Engineer: The target is a TonB C-terminal domain-containing protein from Cytophagales: MKLSKILIKNRILNTKLTYTIILLFVNLYFGSCQLNRINTDSASFPGGQKELKSYIKKNLDWQQGQITLEGKVYISFTVNEDGSINEVSLMKGLCAPCDQAALDLVKNMPKWVPASENGKPIKSELIIPIDFKLD

The starting antibody Fv, numbered sequentially along each chain, is: VH: EVQLVESGGGLVQPGGSLRLSCAASGFTYEPLGTHWVRQAPGKGLEWVAEFLYDDGRTYYADSVKGRFTISADTSKNTAYLQMNSLRAEDTAVYYCARSIPHGGNLGFLNLLEYWGQGTLVTVSS VL: DIQMTQSPSSLSASVGDRVTITCRASQSIRSRLAWYQQKPGKAPKLLIYSASSLQSGVPSRFSGSRSGTDFTLTISSLQPEDFATYYCQQAFRGTPTFGQGTKVEIK

Folding the sequences together gives this model.
Amino acid sequence: MKLSKILIKNRILNTKLTYTIILLFVNLYFGSCQLNRINTDSASFPGGQKELKSYIKKNLDWQQGQITLEGKVYISFTVNEDGSINEVSLMKGLCAPCDQAALDLVKNMPKWVPASENGKPIKSELIIPIDFKLD
Amino acid sequence: EVQLVESGGGLVQPGGSLRLSCAASGFTYEPLGTHWVRQAPGKGLEWVAEFLYDDGRTYYADSVKGRFTISADTSKNTAYLQMNSLRAEDTAVYYCARSIPHGGNLGFLNLLEYWGQGTLVTVSS
Amino acid sequence: DIQMTQSPSSLSASVGDRVTITCRASQSIRSRLAWYQQKPGKAPKLLIYSASSLQSGVPSRFSGSRSGTDFTLTISSLQPEDFATYYCQQAFRGTPTFGQGTKVEIK
Repeated sequence: MKLSKILIKNRILNTKLTYTIILLFVNLYFGSCQLNRINTDSASFPGGQKELKSYIKKNLDWQQGQITLEGKVYISFTVNEDGSINEVSLMKGLCAPCDQAALDLVKNMPKWVPASENGKPIKSELIIPIDFKLD
Repeated sequence: EVQLVESGGGLVQPGGSLRLSCAASGFTYEPLGTHWVRQAPGKGLEWVAEFLYDDGRTYYADSVKGRFTISADTSKNTAYLQMNSLRAEDTAVYYCARSIPHGGNLGFLNLLEYWGQGTLVTVSS
Repeated sequence: DIQMTQSPSSLSASVGDRVTITCRASQSIRSRLAWYQQKPGKAPKLLIYSASSLQSGVPSRFSGSRSGTDFTLTISSLQPEDFATYYCQQAFRGTPTFGQGTKVEIK
């Protein structure tokens, strides 16, 4: 019997599983203490992160107020149970015209896929970076 | 075990400089930010500076702008606070603190989850 | 700037008492408020985040609540190890802002 190979393999898997479990606890600890149940899905932009980045790149109005700085503006907003967005607010700014452009961009977003708890949509708050890169 | 350890405090004359270090160990996730928070003897907590790991942006309290510079060296897992033109009112215990993502959630950007034990800076003639 | 006003500045209580500490924000911070405990000679320790979420490893006798811009930290049955100074901190926007602290002394 090759028990020693199984024990060594299980120890390596347990180490990777430990890191994965820690990352999962970090990911799932948001509003929940239940470790062995799937109880929340986060709100998301239609089509996921790739489509969010594409939307921001396409729709950010760089020339509003003659923006010349690079950096990120962090915008906080609420996604309601129906996917609508409200309570759009500046969390961390870059420059006044940058901040206004980012606020307007988020206010004009399409409906998001709302967060859910056990399959039921719930209201949630999100923060996203709006990246001002000069290309 | 996760740890933050400050060093570099000491006695310095007004107008002098010190560089504080914040060495991090045992963390398994990328930090969102490092903050410096100070506490004058017998007083409350005062936020001083922040370094954002995402793009290297820095933020400062008005009381230290132009005199203090926060930086980080991710290869050494260490953040720094360069303090120039020190004044008597800068006398305090200086803590470093980290904000950590939970599933990439930026809602924890300003949450000071982990703290070091502090290093004392005394500015006196 | 968002200002955080804590009350009371200090209090004395007996073991087993229910203790309530209040923090008021000068404007809406939604639920983005944290509570910290600091014992003499030690660094602050995170107790509560997002107004009411208990940090891992913190005893269940600690709780937080929100009513508009008013936030409350409650210790349901005060223990000897709860002798400390408590700080609120807004985590909503701009730079972190602390309340001035509440010192809890045990008789």

Analyst: All structures and binding outcomes here are predictions, with no measurements behind them.

Engineer: The first variant changes heavy threonine 28 to histidine and light arginine 30 to phenylalanine. Thr28 has no stable contact, while Arg30 hydrogen-bonds to target Ser76 and forms salt bridges with Glu87 and Glu125. How would engagement change?

Analyst: It is predicted to weaken, so the starting design remains the current lead. No reliable pose emerges, but phenylalanine cannot supply arginine's charge or hydrogen bonds, which may explain the loss.

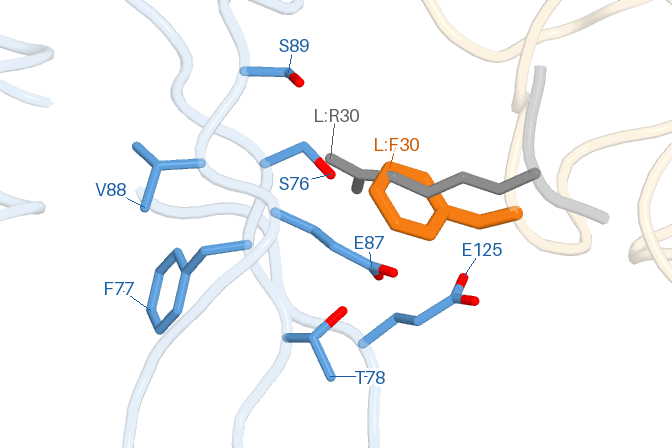
Light arginine 30 to phenylalanine, with the old side chain gray, the new one orange, and target residues including Ser76, Glu87 and Glu125 blue. Dashes in these pictures mark polar contacts in a single prediction; the text counts only contacts that most of the models share.

Engineer: Light Phe92 only grazes target Ser76, Ser89, Met91 and Glu125. If I drop phenylalanine 92 to tryptophan from the panel, do I miss a better binder?

Analyst: No, drop it; predicted binding declines. The larger ring may not fit, though the pose is too uncertain to tell.

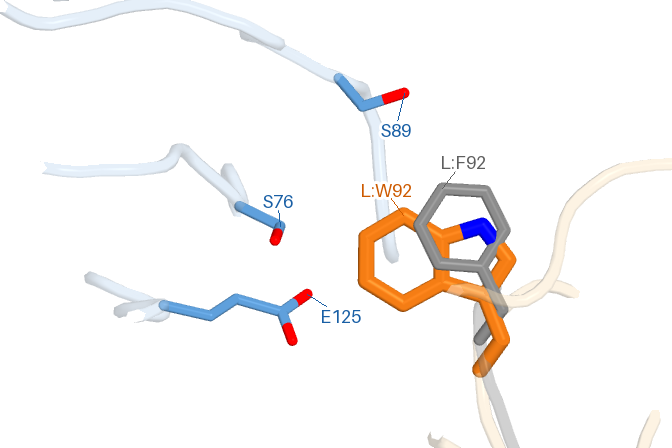
Light phenylalanine 92 to tryptophan, beside target Ser76, Ser89 and Glu125.

Engineer: Heavy Phe108 has no lasting contact with the target. Is phenylalanine 108 to asparagine worse than the current lead?

Analyst: No, it is computed to be about equivalent, and is not carried forward. Asn108 makes no lasting contact either. Heavy Tyr59 loses its hydrogen bond to the target's Gly93 backbone, apparently at little cost.

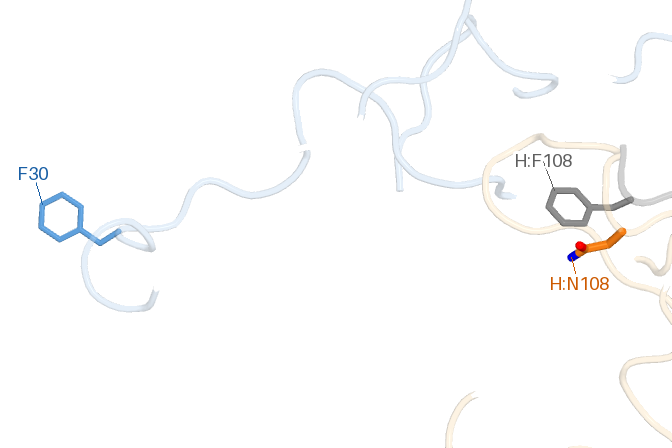
Heavy phenylalanine 108 to asparagine, with target Phe30.

Engineer: Judge heavy leucine 106 to tyrosine with heavy leucine 109 to valine. Leu106 rests against target Tyr74, Ile127 and Pro129, and Leu109 against Tyr74 and Met91. Does binding drop?

Analyst: Yes, modelled binding drops, and no dependable pose is found. This hydrophobic patch may suit leucine's shape better than a bulkier tyrosine or shorter valine, but either mutation could be responsible.

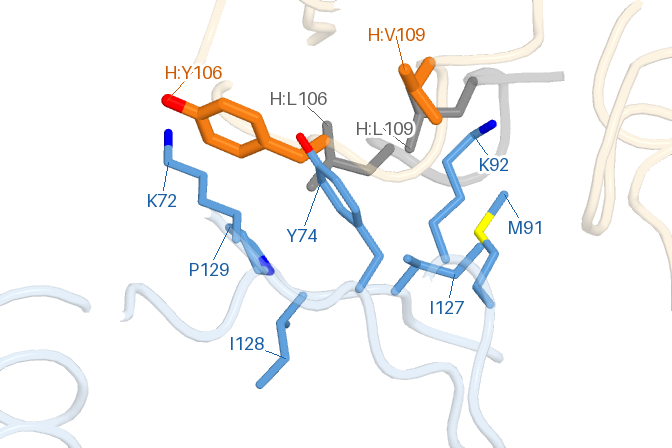
Heavy leucine 106 to tyrosine and leucine 109 to valine, near target Tyr74, Met91, Ile127 and Pro129.

Engineer: Heavy Gly107, in CDR-H3, just brushes target Ile127. What would you anticipate from glycine 107 to asparagine?

Analyst: A predicted improvement, making this the current lead. Asn107 hydrogen-bonds to the backbone of target Glu125 and Ile127. Its amide can both donate and accept hydrogen bonds, which probably suits this strand. The pose shifts, bringing heavy Asn110 against target Met91, while light Arg30 loses its salt bridge to Glu125.

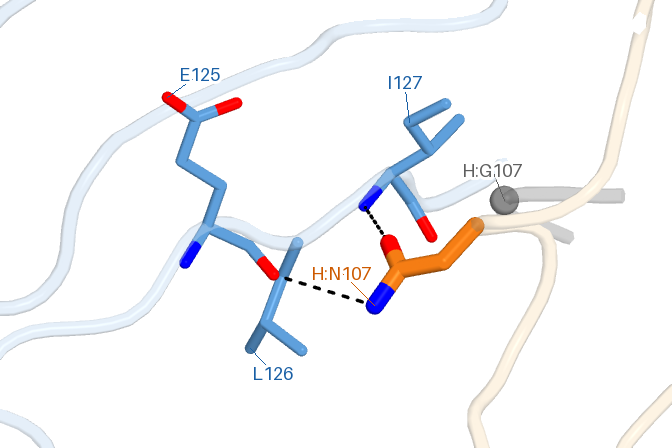
Heavy glycine 107 to asparagine, alongside target Glu125, Leu126 and Ile127.

Engineer: Take heavy glycine 104 to arginine with light arginine 32 to threonine. Gly104 hardly reaches target Leu3, while Arg32 pairs with target Glu125 and lies against Ile127. What happens to engagement?

Analyst: It weakens in the prediction, so neither mutation stays. There is no trustworthy pose. Losing the salt bridge could hurt, as could putting a long side chain where the loop has glycine.

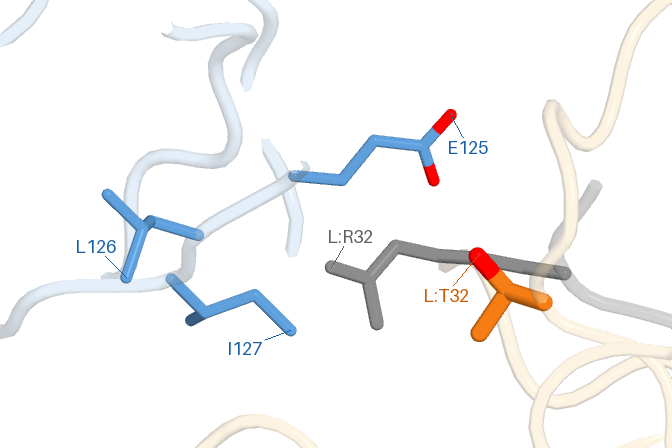
Light arginine 32 to threonine, near target Glu125, Leu126 and Ile127.

Engineer: I'm tempted to skip light arginine 30 to lysine with light arginine 32 to tyrosine. In CDR-L1, Arg30 bonds to target Ser76 and Glu87, and Arg32 still meets Glu125 and Ile127. Would I miss a better binder?

Analyst: Yes, keep it; it is predicted to bind better and becomes the current lead. Lys30 hydrogen-bonds to target Ser76 and the Glu87 backbone. Tyr32 also bonds to Ser76 and nestles against Met91, Glu125 and Ile127, so a ring with a hydroxyl may suit this mixed surface. The pose shifts too: light Arg66 gains a salt bridge with target Glu125, and heavy Asp54 loses one with Lys72. Neither mutation can take sole credit.

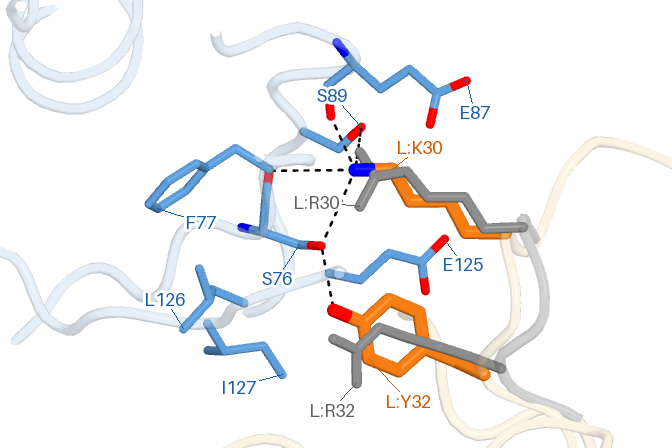
Light arginine 30 to lysine and arginine 32 to tyrosine, with target Ser76, Glu87, Glu125 and Ile127.

Engineer: Consider heavy aspartate 54 to serine with heavy phenylalanine 108 to histidine. Asp54, in CDR-H2, hydrogen-bonds to target Tyr74, and Phe108 has no stable partner. Is this variant worse than the current lead?

Analyst: No, it is modelled as better, and both mutations carry forward. Ser54 keeps the Tyr74 bond, while His108 makes no steady contact. Heavy Asp55 now meets target Gly71, and heavy Leu109 reaches Ile127. With the salt bridge already gone, a small neutral group may suffice at 54, though His108 could contribute indirectly.

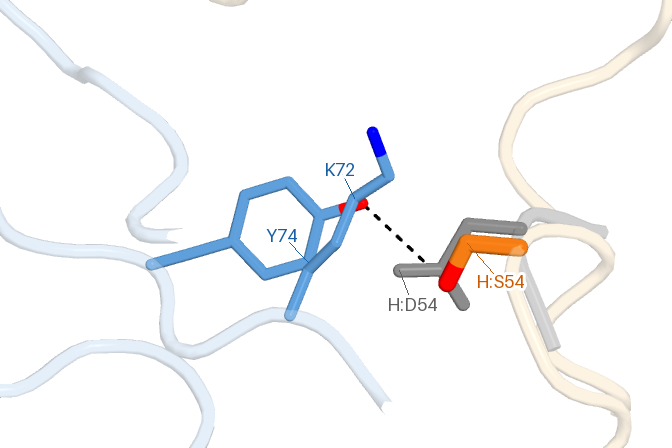
Heavy aspartate 54 to serine, beside target Lys72 and Tyr74.

Engineer: Judge heavy tyrosine 29 to glycine with light alanine 91 to isoleucine. Tyr29, in CDR-H1, has no persistent contact, and Ala91, in CDR-L3, skims target Met91. Does binding drop?

Analyst: No, predicted binding climbs, and this becomes the current lead. The contacts don't explain why. Gly29 gains none, Ile91 still only skims Met91, and heavy Asp55 and Arg57 lose their packing against target Gly71 and Leu94, respectively.

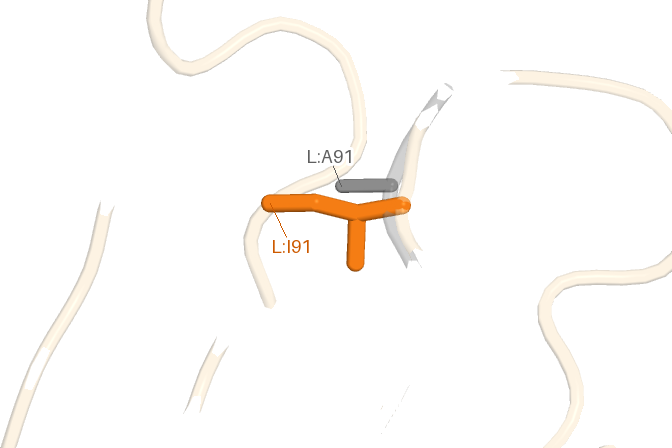
Light alanine 91 to isoleucine, with no target residue close enough to draw.

Engineer: Heavy Tyr59 lightly touches target Lys92 and Gly93, and heavy Asn110 hydrogen-bonds to Lys92. What would you expect from tyrosine 59 to valine with asparagine 110 to threonine?

Analyst: A computed decline, so the current lead stands. Val59 has no stable contact, and Thr110 loses the hydrogen bond. Heavy Leu106, heavy Leu109 and light Tyr32 each lose some packing, suggesting that the pair loosens the wider interface.

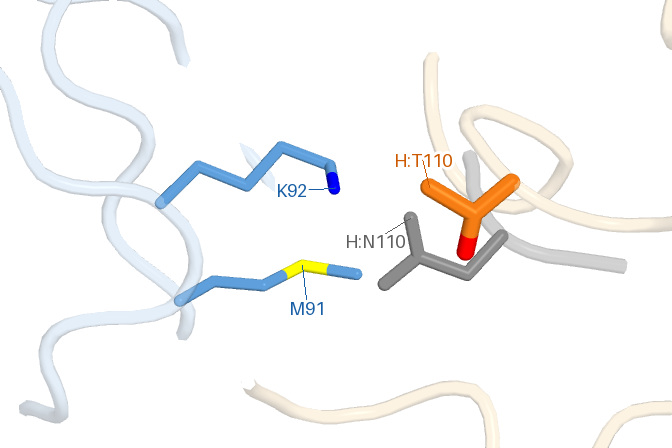
Heavy asparagine 110 to threonine, near target Met91 and Lys92.

Engineer: Now take heavy histidine 108 to glycine with light lysine 30 to serine. His108 has no steady partner, while Lys30 bonds to target Ser76 and the Glu87 backbone and leans on Glu125. How would engagement change?

Analyst: It is predicted to weaken sharply. Gly108 adds no contact, Ser30 only grazes the two glutamates, and light Tyr32 loses its Ser76 bond and Met91 packing. Serine is probably too short to replace lysine, though glycine may also loosen CDR-H3.

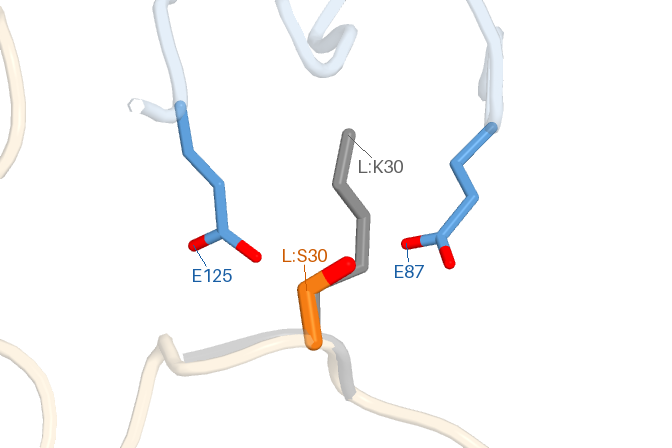
Light lysine 30 to serine, near target Glu87 and Glu125, with the old binder laid onto the new pose.

Engineer: I might omit heavy asparagine 107 to leucine with light lysine 30 to arginine. Asn107 bonds to the target's backbone at Glu125 and Ile127, and Lys30 to Ser76 and Glu87. Would I lose a better binder?

Analyst: No, omit it; modelled binding declines. Arg30 forms salt bridges with target Glu87 and Glu125, while Leu107 lies along Glu125, Leu126 and Ile127 without hydrogen bonding. Losing those backbone bonds plausibly outweighs the new contacts, though the two effects aren't separated.

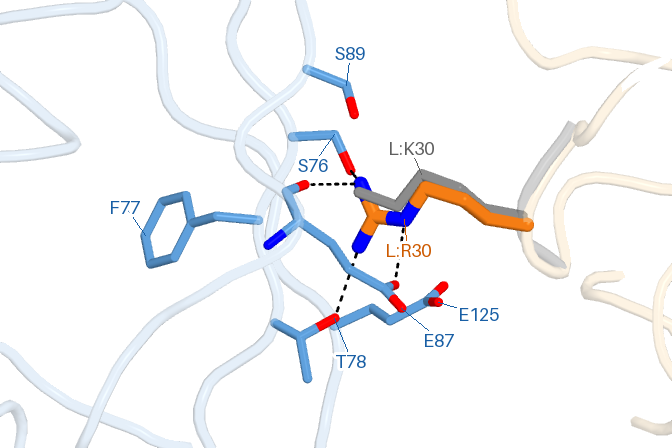
Light lysine 30 to arginine, with target Ser76, Thr78, Glu87 and Glu125.

Engineer: Heavy Leu52 sits against target Lys92, and light Lys30 against Ser76, Glu87 and Glu125. Is leucine 52 to isoleucine with lysine 30 to glutamate worse than the current lead?

Analyst: Yes, it is predicted to be far worse, with no reliable pose. Glutamate would likely be repelled by the target's two glutamates, and isoleucine may add to the loss.

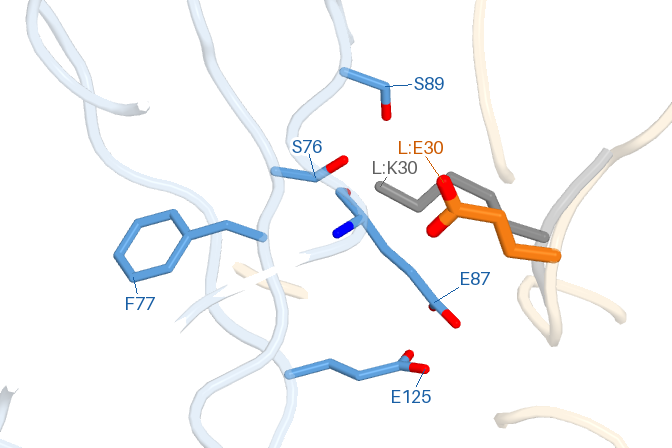
Light lysine 30 to glutamate, beside target Ser76, Glu87 and Glu125.

Engineer: Judge heavy asparagine 110 to threonine alone, given Asn110's hydrogen bond to target Lys92. Does binding drop?

Analyst: No, computed binding holds about steady, and the current lead keeps asparagine. Thr110 merely brushes Lys92, so that bond seems dispensable. The earlier paired decline therefore points to heavy tyrosine 59 to valine, alone or in combination.

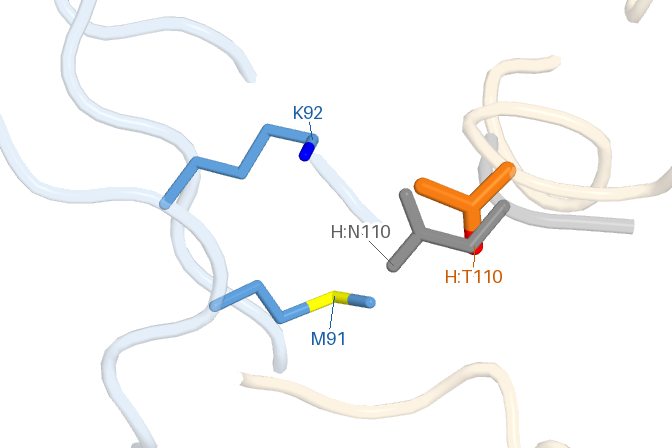
Heavy asparagine 110 to threonine, beside target Met91 and Lys92.

Engineer: Heavy Leu109 presses against target Tyr74, Lys92 and Ile127, and light Lys30 still meets Ser76, Glu87 and Glu125. What do you anticipate from leucine 109 to arginine with lysine 30 to asparagine?

Analyst: A large predicted decline, and the pose is uncertain. Arginine would bring positive charge into a largely hydrophobic patch beside target Lys92, while asparagine lacks lysine's reach and charge. Either could be costly.

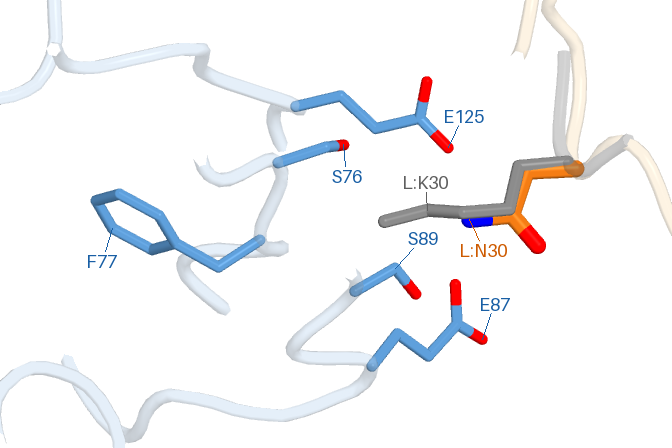
Light lysine 30 to asparagine, near target Ser76, Glu87 and Glu125, with the variant laid onto the earlier design's pose.

Engineer: Heavy Leu52 rests on target Lys92, and heavy Asn110 hydrogen-bonds to it. How would leucine 52 to isoleucine with asparagine 110 to valine change engagement?

Analyst: It is expected to weaken. Both new side chains make only glancing contact. Heavy Arg57 loses its bond to the target's Lys72 backbone, and heavy Leu109 and light Tyr32 lose some packing. Since threonine is tolerated at 110, isoleucine's different branching is a plausible cause, but valine isn't ruled out.

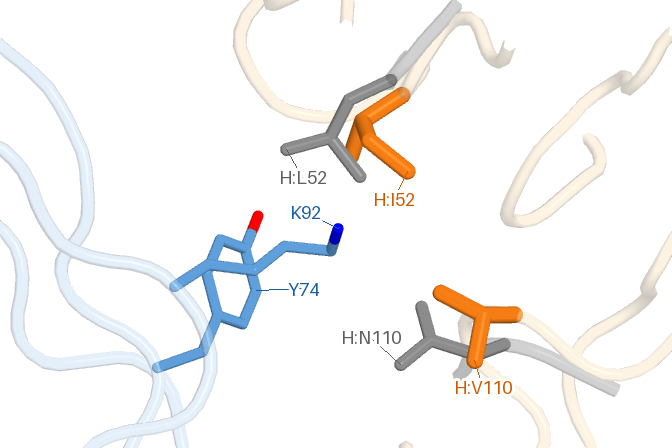
Heavy leucine 52 to isoleucine and asparagine 110 to valine, near target Tyr74 and Lys92, with the old binder laid onto the new pose.

Engineer: Which design is best overall?

Analyst: The current lead, carrying heavy Gly29, Ser54, Asn107 and His108 with light Lys30, Tyr32 and Ile91. It is predicted to bind far better than the start, with a confidently modelled interface. Its sequence is: VH: EVQLVESGGGLVQPGGSLRLSCAASGFTGEPLGTHWVRQAPGKGLEWVAEFLYSDGRTYYADSVKGRFTISADTSKNTAYLQMNSLRAEDTAVYYCARSIPHGGNLNHLNLLEYWGQGTLVTVSS VL: DIQMTQSPSSLSASVGDRVTITCRASQSIKSYLAWYQQKPGKAPKLLIYSASSLQSGVPSRFSGSRSGTDFTLTISSLQPEDFATYYCQQIFRGTPTFGQGTKVEIK

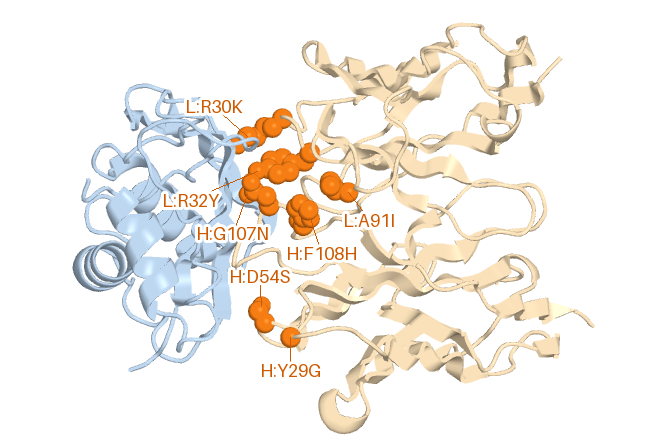
The whole final complex, with the target pale blue, the binder pale orange and side chains that differ from the start as orange spheres.

Engineer: So what does this target want from a binder?

Analyst: The predictions favor leucines at heavy 106 and 109 over target Tyr74 and Ile127, with asparagine at heavy 107 bonding to the strand's backbone, the only gain traced to a single mutation. They favor a long, positive side chain at light 30 near target Ser76, Glu87 and Glu125, with tyrosine at light 32 and a small hydrogen-bonding residue at heavy 54. Target Lys92 is held by heavy Leu52 and a salt bridge from heavy Glu50, which no variant tests.

Heavy 108 tolerates polar replacements, and heavy 110 accepts threonine. The predictions argue against tryptophan at light 92 and, from paired mutations only, against short, acidic or aromatic residues at light 30, leucine at heavy 107, valine at heavy 59, and replacing the leucines at heavy 52, 106 and 109.